Designing a minibinder against the copper chaperone PCu(A)C

A protein surface that mixes an exposed strand edge, oily side chains and charged groups poses a chemical problem: a binder must cover the nonpolar parts while replacing the hydrogen bonds that the polar parts make with water. Here that surface belongs to PCu(A)C, a copper chaperone from Streptomyces, and the binder has 85 residues. Nothing here is measured; all structures and effects on binding are computed predictions.

Target sequence: MGISDARIFLPYGDGRYTSVYFRIANSGDADDELTSVTSPEMEEAMLSTDRSNGQGAASMTMVGSATVPGGGTLAMSPYGLNVMVKTKTKTHWRPGDSVPFVLHFRHSGSRKSLAVVVRPGID

Starting binder: MDKKIYEKLKKAKEENYSTKEILEILKEAKDKYDNDIIEEVYEDAKEALEKEKKGEPSMKIVGYNDERGIILIQFPNKFYQLRYN

Here is the predicted structure of the unmutated complex.
Amino acid sequence: MGISDARIFLPYGDGRYTSVYFRIANSGDADDELTSVTSPEMEEAMLSTDRSNGQGAASMTMVGSATVPGGGTLAMSPYGLNVMVKTKTKTHWRPGDSVPFVLHFRHSGSRKSLAVVVRPGID
Amino acid sequence: MDKKIYEKLKKAKEENYSTKEILEILKEAKDKYDNDIIEEVYEDAKEALEKEKKGEPSMKIVGYNDERGIILIQFPNKFYQLRYN
Repeated sequence: MGISDARIFLPYGDGRYTSVYFRIANSGDADDELTSVTSPEMEEAMLSTDRSNGQGAASMTMVGSATVPGGGTLAMSPYGLNVMVKTKTKTHWRPGDSVPFVLHFRHSGSRKSLAVVVRPGID
Repeated sequence: MDKKIYEKLKKAKEENYSTKEILEILKEAKDKYDNDIIEEVYEDAKEALEKEKKGEPSMKIVGYNDERGIILIQFPNKFYQLRYN
């Protein structure tokens, strides 16, 4: 289980909520499941999926887990699967800062990742 | 949605409006826009108001961003993002 391309957006202005994205490669033969994400800097972290209608509204529904196909890749994005997080405190992050996370898989155990802080809307 | 509705929702968060007061703002948005997700927010807010009468959890506006015109609203099992332009 390999984690790459980890990104976390600057929080909403006055709030402590934001989204973090990971690219997860499963080199094993069997499917695995991402069951949770944790961080020493987060009060909450929730797996969620996004639905947008292109008219300035989106729904983000929490899910219990996400499948990482055997031999495949699970890529999170602002338009699909993501991790909604609530920070323990208001942040003073700048683009390029690193934020630590631990991804928990049903079969593969835990994997550490550093998410790079980015501005929303910058690819 | 338009900026006037965004500002009402922002004020609602800043001044800790009740669920009923927030529901009235969401009704204005629902009536103004033919948008299935905004309608979902309104229907979920109605349900949240009834659940508050019987216990928790309820709806909460949890953030906004003036630069992007975004309001983030939390329900027990989902979030909604509403944006003006």

In the starting model, the binder's third strand pairs with the target's backbone at G56, A58, M60 and M62. Its first two strands face target Y12 and Y17, while its third helix meets target R51 and N53. Each round mutates the binder and compares the result with the baseline, the best design so far.

Round 1. The mutations are I to L at position 38, L to I at 72 and K to R at 78. Helical I38 grazes target A57, L72 in the second strand rests against target Y12 and Y17, and K78 in the third skims target S59 through M62. The variant ranks worse and is dropped. The model cannot place it reliably, and the three effects cannot be separated.

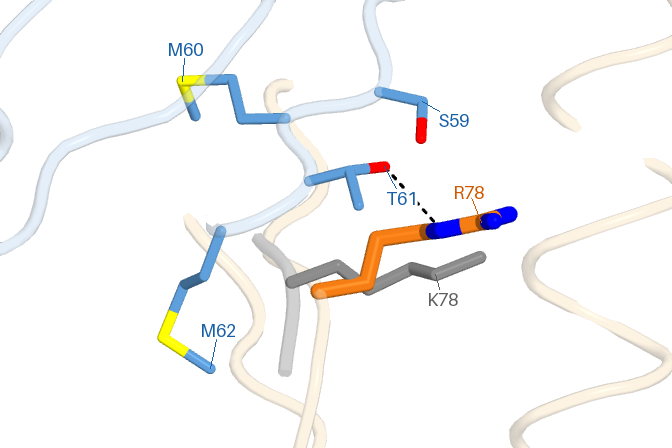
K to R at position 78 near target S59, M60, T61 and M62, with the old side chain gray, the new one orange and target residues blue. In every panel, a dashed line is a polar contact in that particular model; the text follows the consensus of the predictions, so the two can differ.

Round 2. L to I at position 72 now comes alone, changing the side chain that lies against target Y12 and Y17. It ranks worse, again without a trustworthy pose. The two residues are isomers, so shape is the likely cause: isoleucine branches next to the backbone and may fit the tyrosines less well.

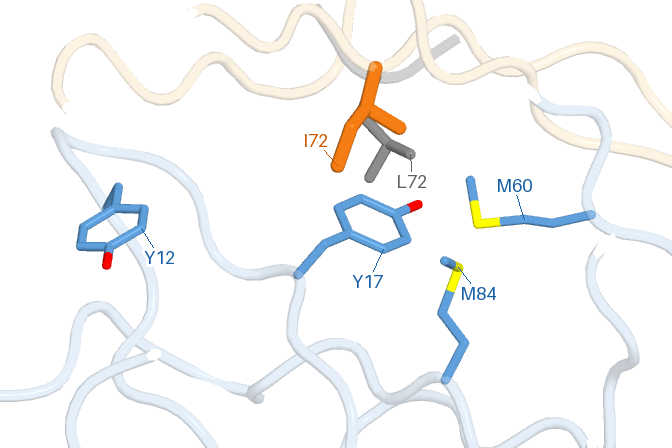
L to I at position 72, with target Y12, Y17, M60 and M84.

Round 3. In the first strand, N to D at position 65 alters a residue that just brushes target Y12. The design ranks better and becomes the baseline. D65 lightly touches target Y12 and G13, and binder R68 gains contact with Y12. A carboxylate may suit the backbone of this target loop or help position R68, though such light contacts establish neither.

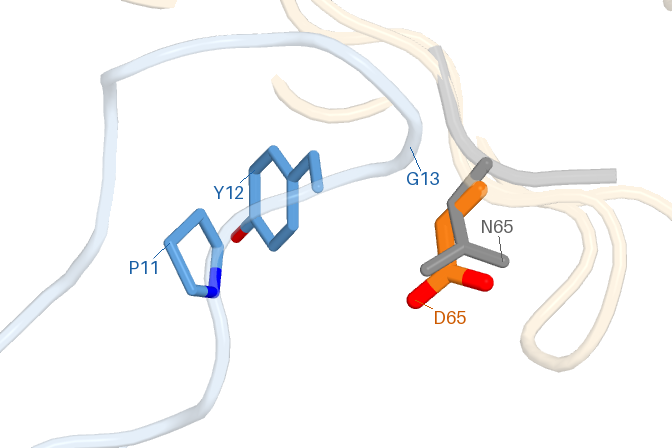
N to D at position 65, beside target P11, Y12 and G13.

Round 4. I to V at position 37 shortens a third-helix side chain nestled among target R51, S52, N53, A57 and A58. This ranks far worse, with no dependable placement. That one carbon matters so much suggests a patch closely matched to isoleucine's shape.

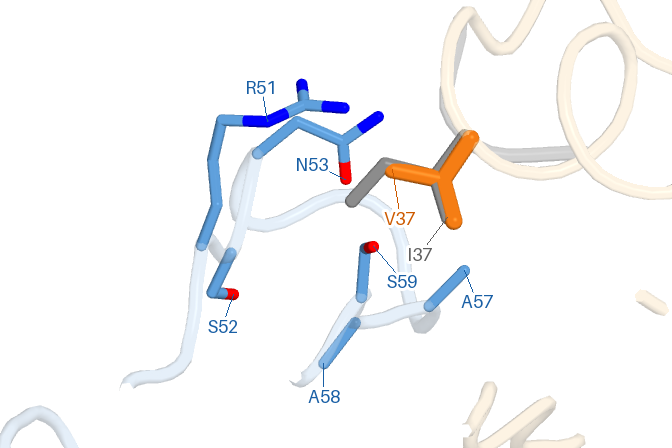
I to V at position 37, among target R51, S52, N53, A57, A58 and S59.

Round 5. The mutation is K to A at position 51, a third-helix site with no lasting contact with the target. The ranking is about the same, so the baseline stays. Alanine makes no contact either, and the lysine's charge seems to matter little.

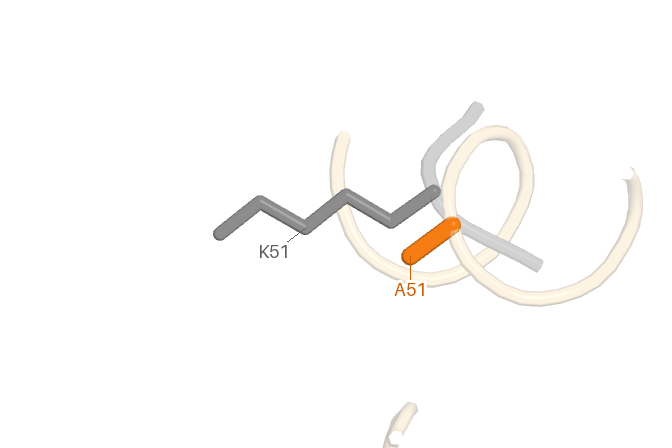
K to A at position 51, with no target residue close enough to draw.

Round 6. D to E at position 36 accompanies R to D at 68. Helical D36 forms a salt bridge with target R51 and a hydrogen bond with N53, while R68, in a loop, leans on target Y12 and P120. The pair ranks worse, and its pose is uncertain. The longer acid may overshoot its partners, or the short aspartate may lose arginine's reach.

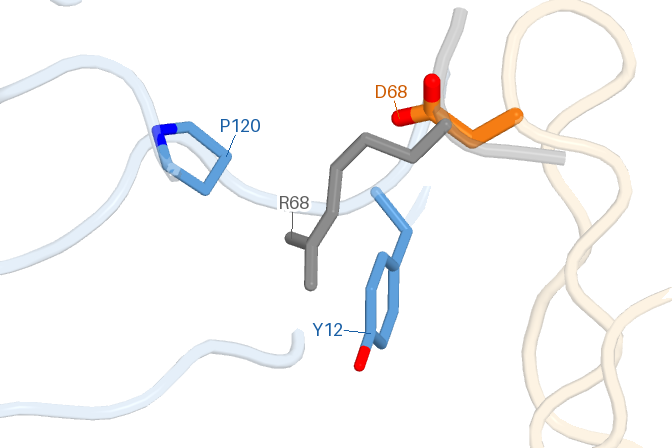
R to D at position 68, near target Y12 and P120.

Round 7. Next come I to W at position 37 and Q to E at 74. I37 fills the patch around target A57, and Q74 in the second strand hydrogen-bonds to target Y17. Together they rank far worse and yield no reliable complex. Tryptophan may be too bulky, and glutamate, unlike glutamine, normally cannot donate a hydrogen bond; either could be responsible.

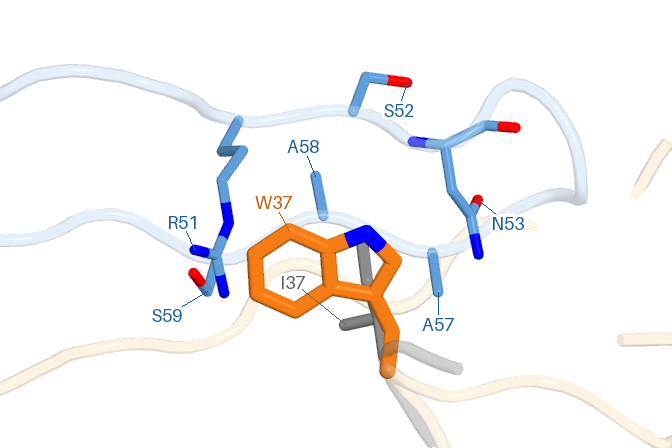
I to W at position 37, with target R51, S52, N53, A57, A58 and S59.

Round 8. This round combines I to F at position 37, on that same patch, with R to Y at 68, which touches target Y12 and P120. The result ranks far worse, and the model settles on no convincing arrangement. A flat ring may fit poorly where isoleucine sits, but the lost arginine confounds that reading.

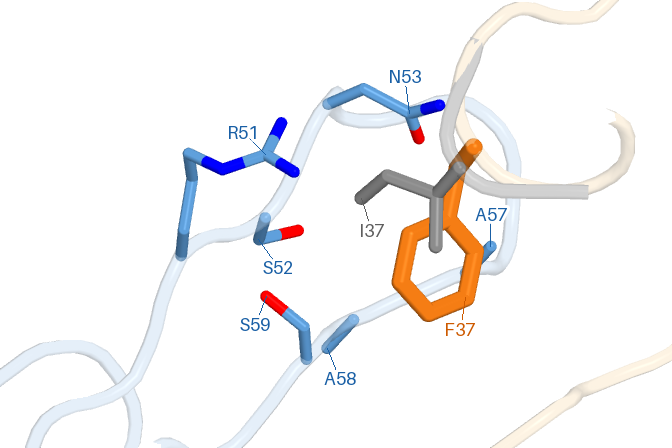
I to F at position 37, laid onto the earlier design's pose, with target R51, S52, N53, A57, A58 and S59.

Round 9. The mutations are A to L at position 29 and K to R at 32, both in the second helix, and G to A at 63 in the first strand. None of the old residues consistently touches the target. The design ranks far better, and all three carry forward. Only A63 reaches the target, grazing Y12, while binder N77 picks up contact with target M62. These contacts hardly explain the gain; a firmer binder fold is one possibility.

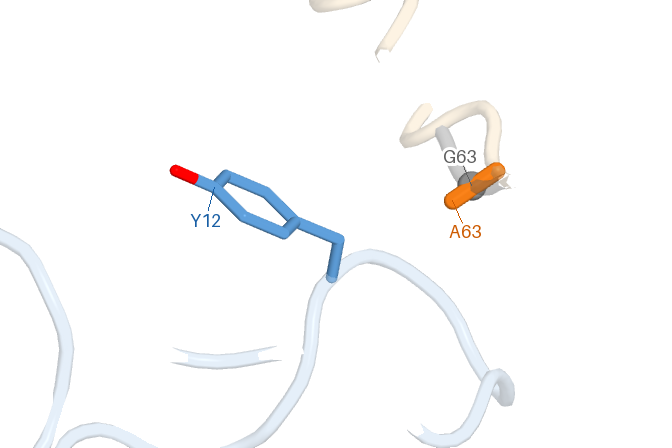
G to A at position 63, next to target Y12.

Round 10. D to S at position 65 joins K to N at 78 and L to M at 82. In the current baseline, D65 lies against target Y12 and G13 and hydrogen-bonds to the G13 backbone; K78 touches target T61, and L82 target A57. The variant ranks far worse. N78 keeps its contact, but S65 loses the hydrogen bond and M82 only skims target G56 and A57. Binder D36 also loses its salt bridge, and N77 its packing with target M62. The damage may be shared.

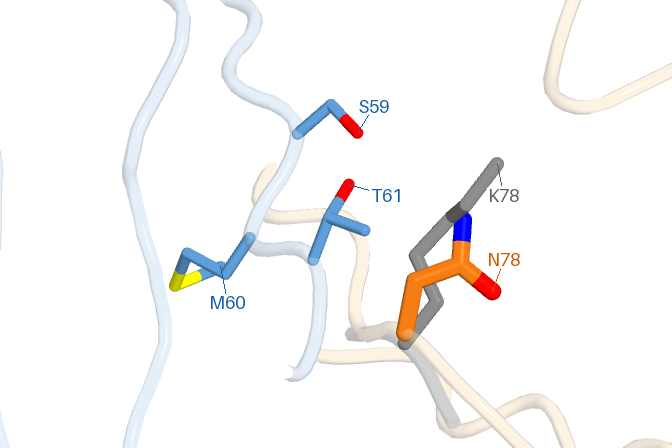
K to N at position 78, alongside target S59, M60 and T61.

Round 11. K to A at position 51 returns on the newer baseline, where the lysine still has no regular target partner. The ranking is essentially unchanged, and the mutation is not kept. Alanine again stays clear of the interface, which probably explains the indifference.

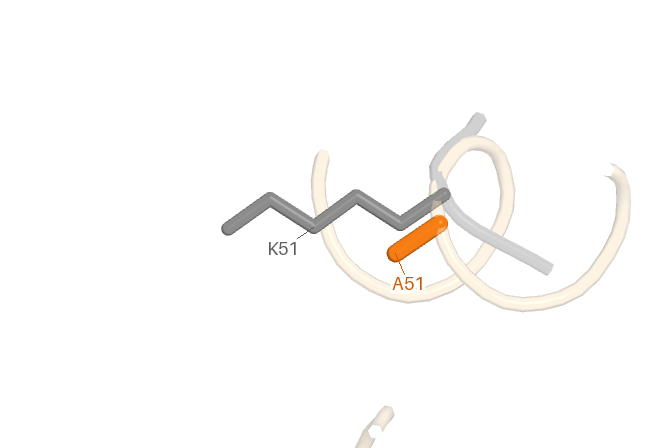
K to A at position 51, too far from the target for any of its residues to appear.

Round 12. Y to F at position 80 is paired with Y to E at 84. Y80, in the third strand, rests on target S59; Y84, in the terminal loop, has no stable target contact. This design ranks better and is the new baseline. F80 still covers S59, E84 gains no partner, and binder L82 loses contact with target A57. The hydroxyl at 80 appears dispensable, but the contacts do not account for the improvement.

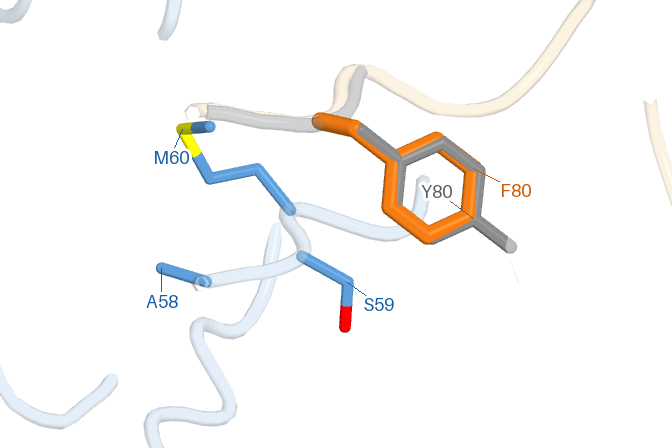
Y to F at position 80, with target A58, S59 and M60.

Round 13. The mutations are I to L at position 70 and Q to Y at 81. Second-strand I70 touches target Y12; Q81 hydrogen-bonds to Y12 and pairs with the backbone of target A58. The combination ranks far worse. Yet L70 keeps its contact, and Y81 retains both bonds while adding packing against target Y12, A58 and M60. The contacts offer no explanation, and more contact need not mean stronger predicted binding.

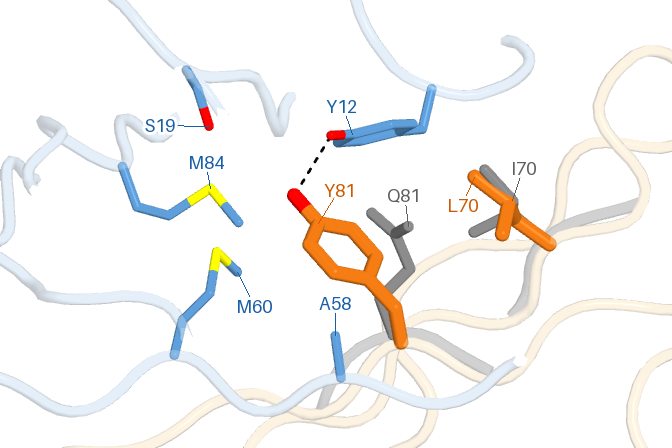
Q to Y at position 81 and I to L at 70, with target Y12, S19, A58, M60 and M84.

Round 14. The third strand receives F to M at position 79 and R to L at 83. F79 sits among target Y17, M46, M60 and M84, and R83 lies against target G56. The variant ranks far worse. Both positions keep their backbone pairing, and binder N35 gains a hydrogen bond to the backbone of target Q55, but M79 misses M46. A flexible chain may fill this hydrophobic cluster less well than a ring, although losing arginine could also contribute.

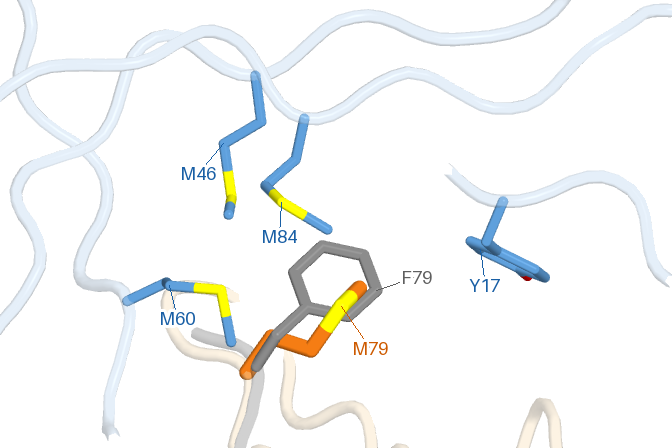
F to M at position 79, among target Y17, M46, M60 and M84.

Round 15. E to I at position 40 comes with I to M at 70. Helical E40 forms a salt bridge with target R51, and I70 contacts target Y12. The design ranks worse. I40 merely grazes R51, whereas M70 keeps its contact and binder Q81 gains one with target M60. The missing charge pair is a plausible cause, but it is not tested alone.

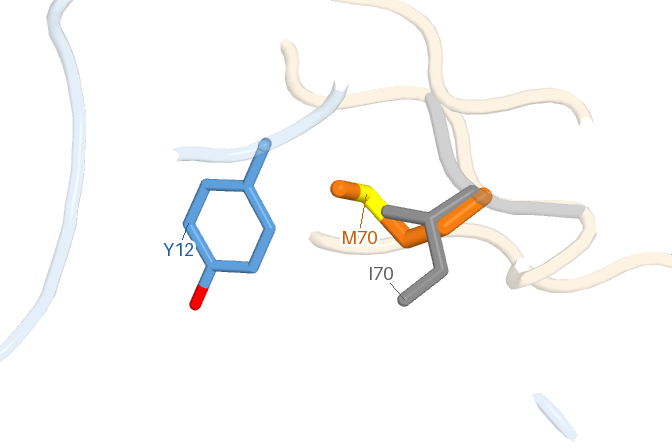
I to M at position 70, against target Y12.

Round 16. Here the mutations are R to S at position 68 and F to E at 80. R68 now hydrogen-bonds to the backbone of target L10 and P11 besides touching Y12 and P120; F80 covers target S59. The pair ranks far worse. S68 loses hold of the target, while E80 keeps its contact and adds a hydrogen bond to S59. That bond seemingly cannot offset the loss of the arginine, the ring or both.

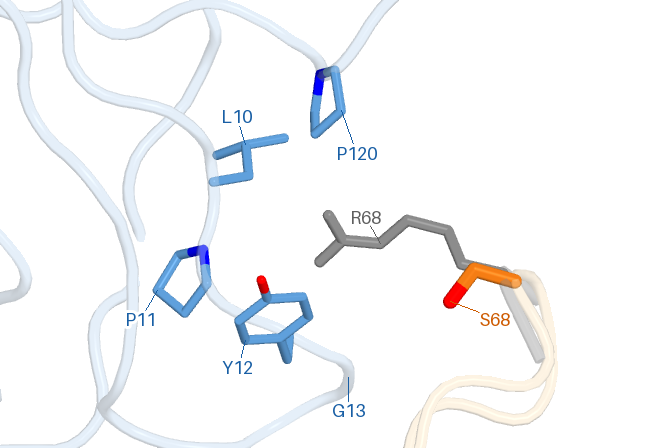
R to S at position 68, with target L10, P11, Y12, G13 and P120.

Round 17. L to M at position 72 is combined with Q to V at 81. L72 contacts target Y12, Y17 and M84, and Q81 hydrogen-bonds to Y12. This ranks far worse. M72 keeps the same neighbors; V81 retains its backbone pairing and touches target M60 but cannot bond to Y12. Binder N77 also loses its packing with target M62. The lost bond may matter, though round 13 preserves it and still suffers.

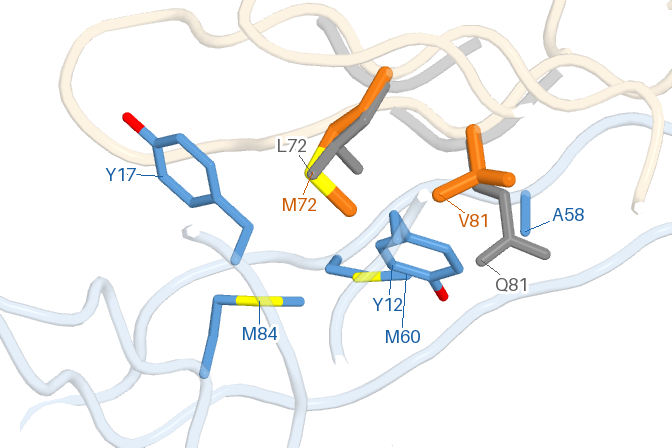
Q to V at position 81 and L to M at 72, with target Y12, Y17, A58, M60 and M84.

Round 18. Two tyrosines enter: I to Y at position 37, on the patch around target A57, and Q to Y at 74, the hydrogen-bond partner of target Y17. The variant ranks far worse. Y37 trades target A58 for S59, and Y74 makes no sustained contact. Binder L82 regains target A57, but D36 loses its bonds to R51 and N53. The ring at 37 may displace the helix, with the lost Y17 bond possibly adding to the cost.

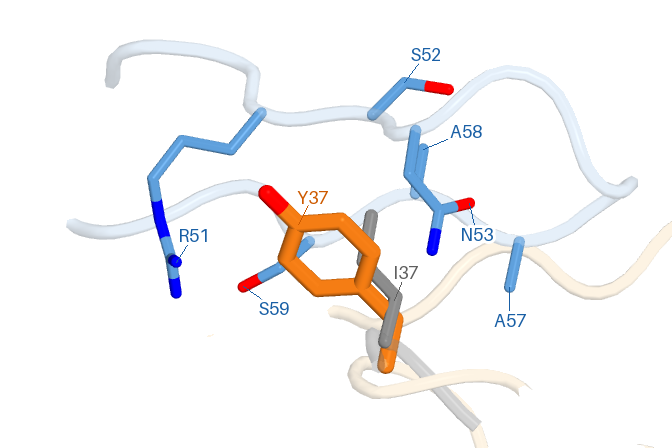
I to Y at position 37, amid target R51, S52, N53, A57, A58 and S59.

Round 19. D to A at position 65 alters the residue that touches target Y12 and hydrogen-bonds to the G13 backbone. It ranks far worse, leaving no credible pose. Since aspartate also outranks asparagine, and the serine variant fares badly, the carboxylate itself probably matters here.

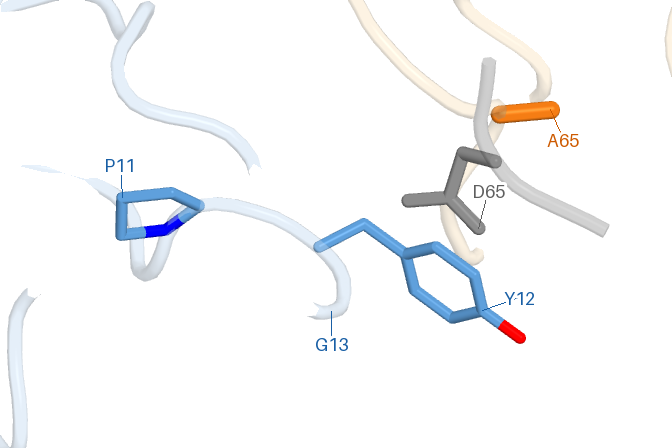
D to A at position 65, by target P11, Y12 and G13.

The best design is the baseline from round 12. It ranks far better than the start, has a confidently predicted interface, and carries L29, R32, A63, D65, F80 and E84.

Final binder: MDKKIYEKLKKAKEENYSTKEILEILKELKDRYDNDIIEEVYEDAKEALEKEKKGEPSMKIVAYDDERGIILIQFPNKFFQLREN

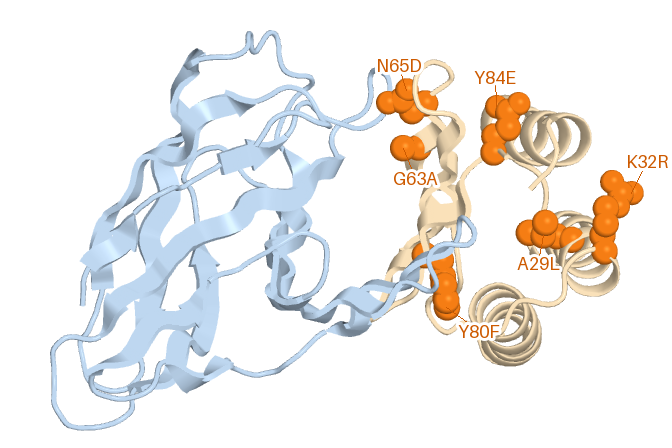
The final complex, with the target pale blue, the binder pale orange and side chains that differ from the start as orange spheres.

For this target, the predictions favor a binder strand paired with the backbone from G56 to M62, supported by closely fitted side chains. Single mutations give the clearest preferences: isoleucine at binder position 37 near target A57, leucine at 72 against target Y12 and Y17, and aspartate at 65 beside target G13.

Combined mutations suggest, less firmly, keeping binder F79 in the target's methionine cluster, a ring at 80 over target S59, and acidic D36 and E40 facing target R51. They also favor binder R68 reaching the backbone of target L10 and P11, and binder Q74 and Q81 bonding to target Y17 and Y12, respectively. The modelled results argue against shrinking or enlarging residue 37, moving the branch at 72, removing the charge at 65, or adding bulk simply to gain contact.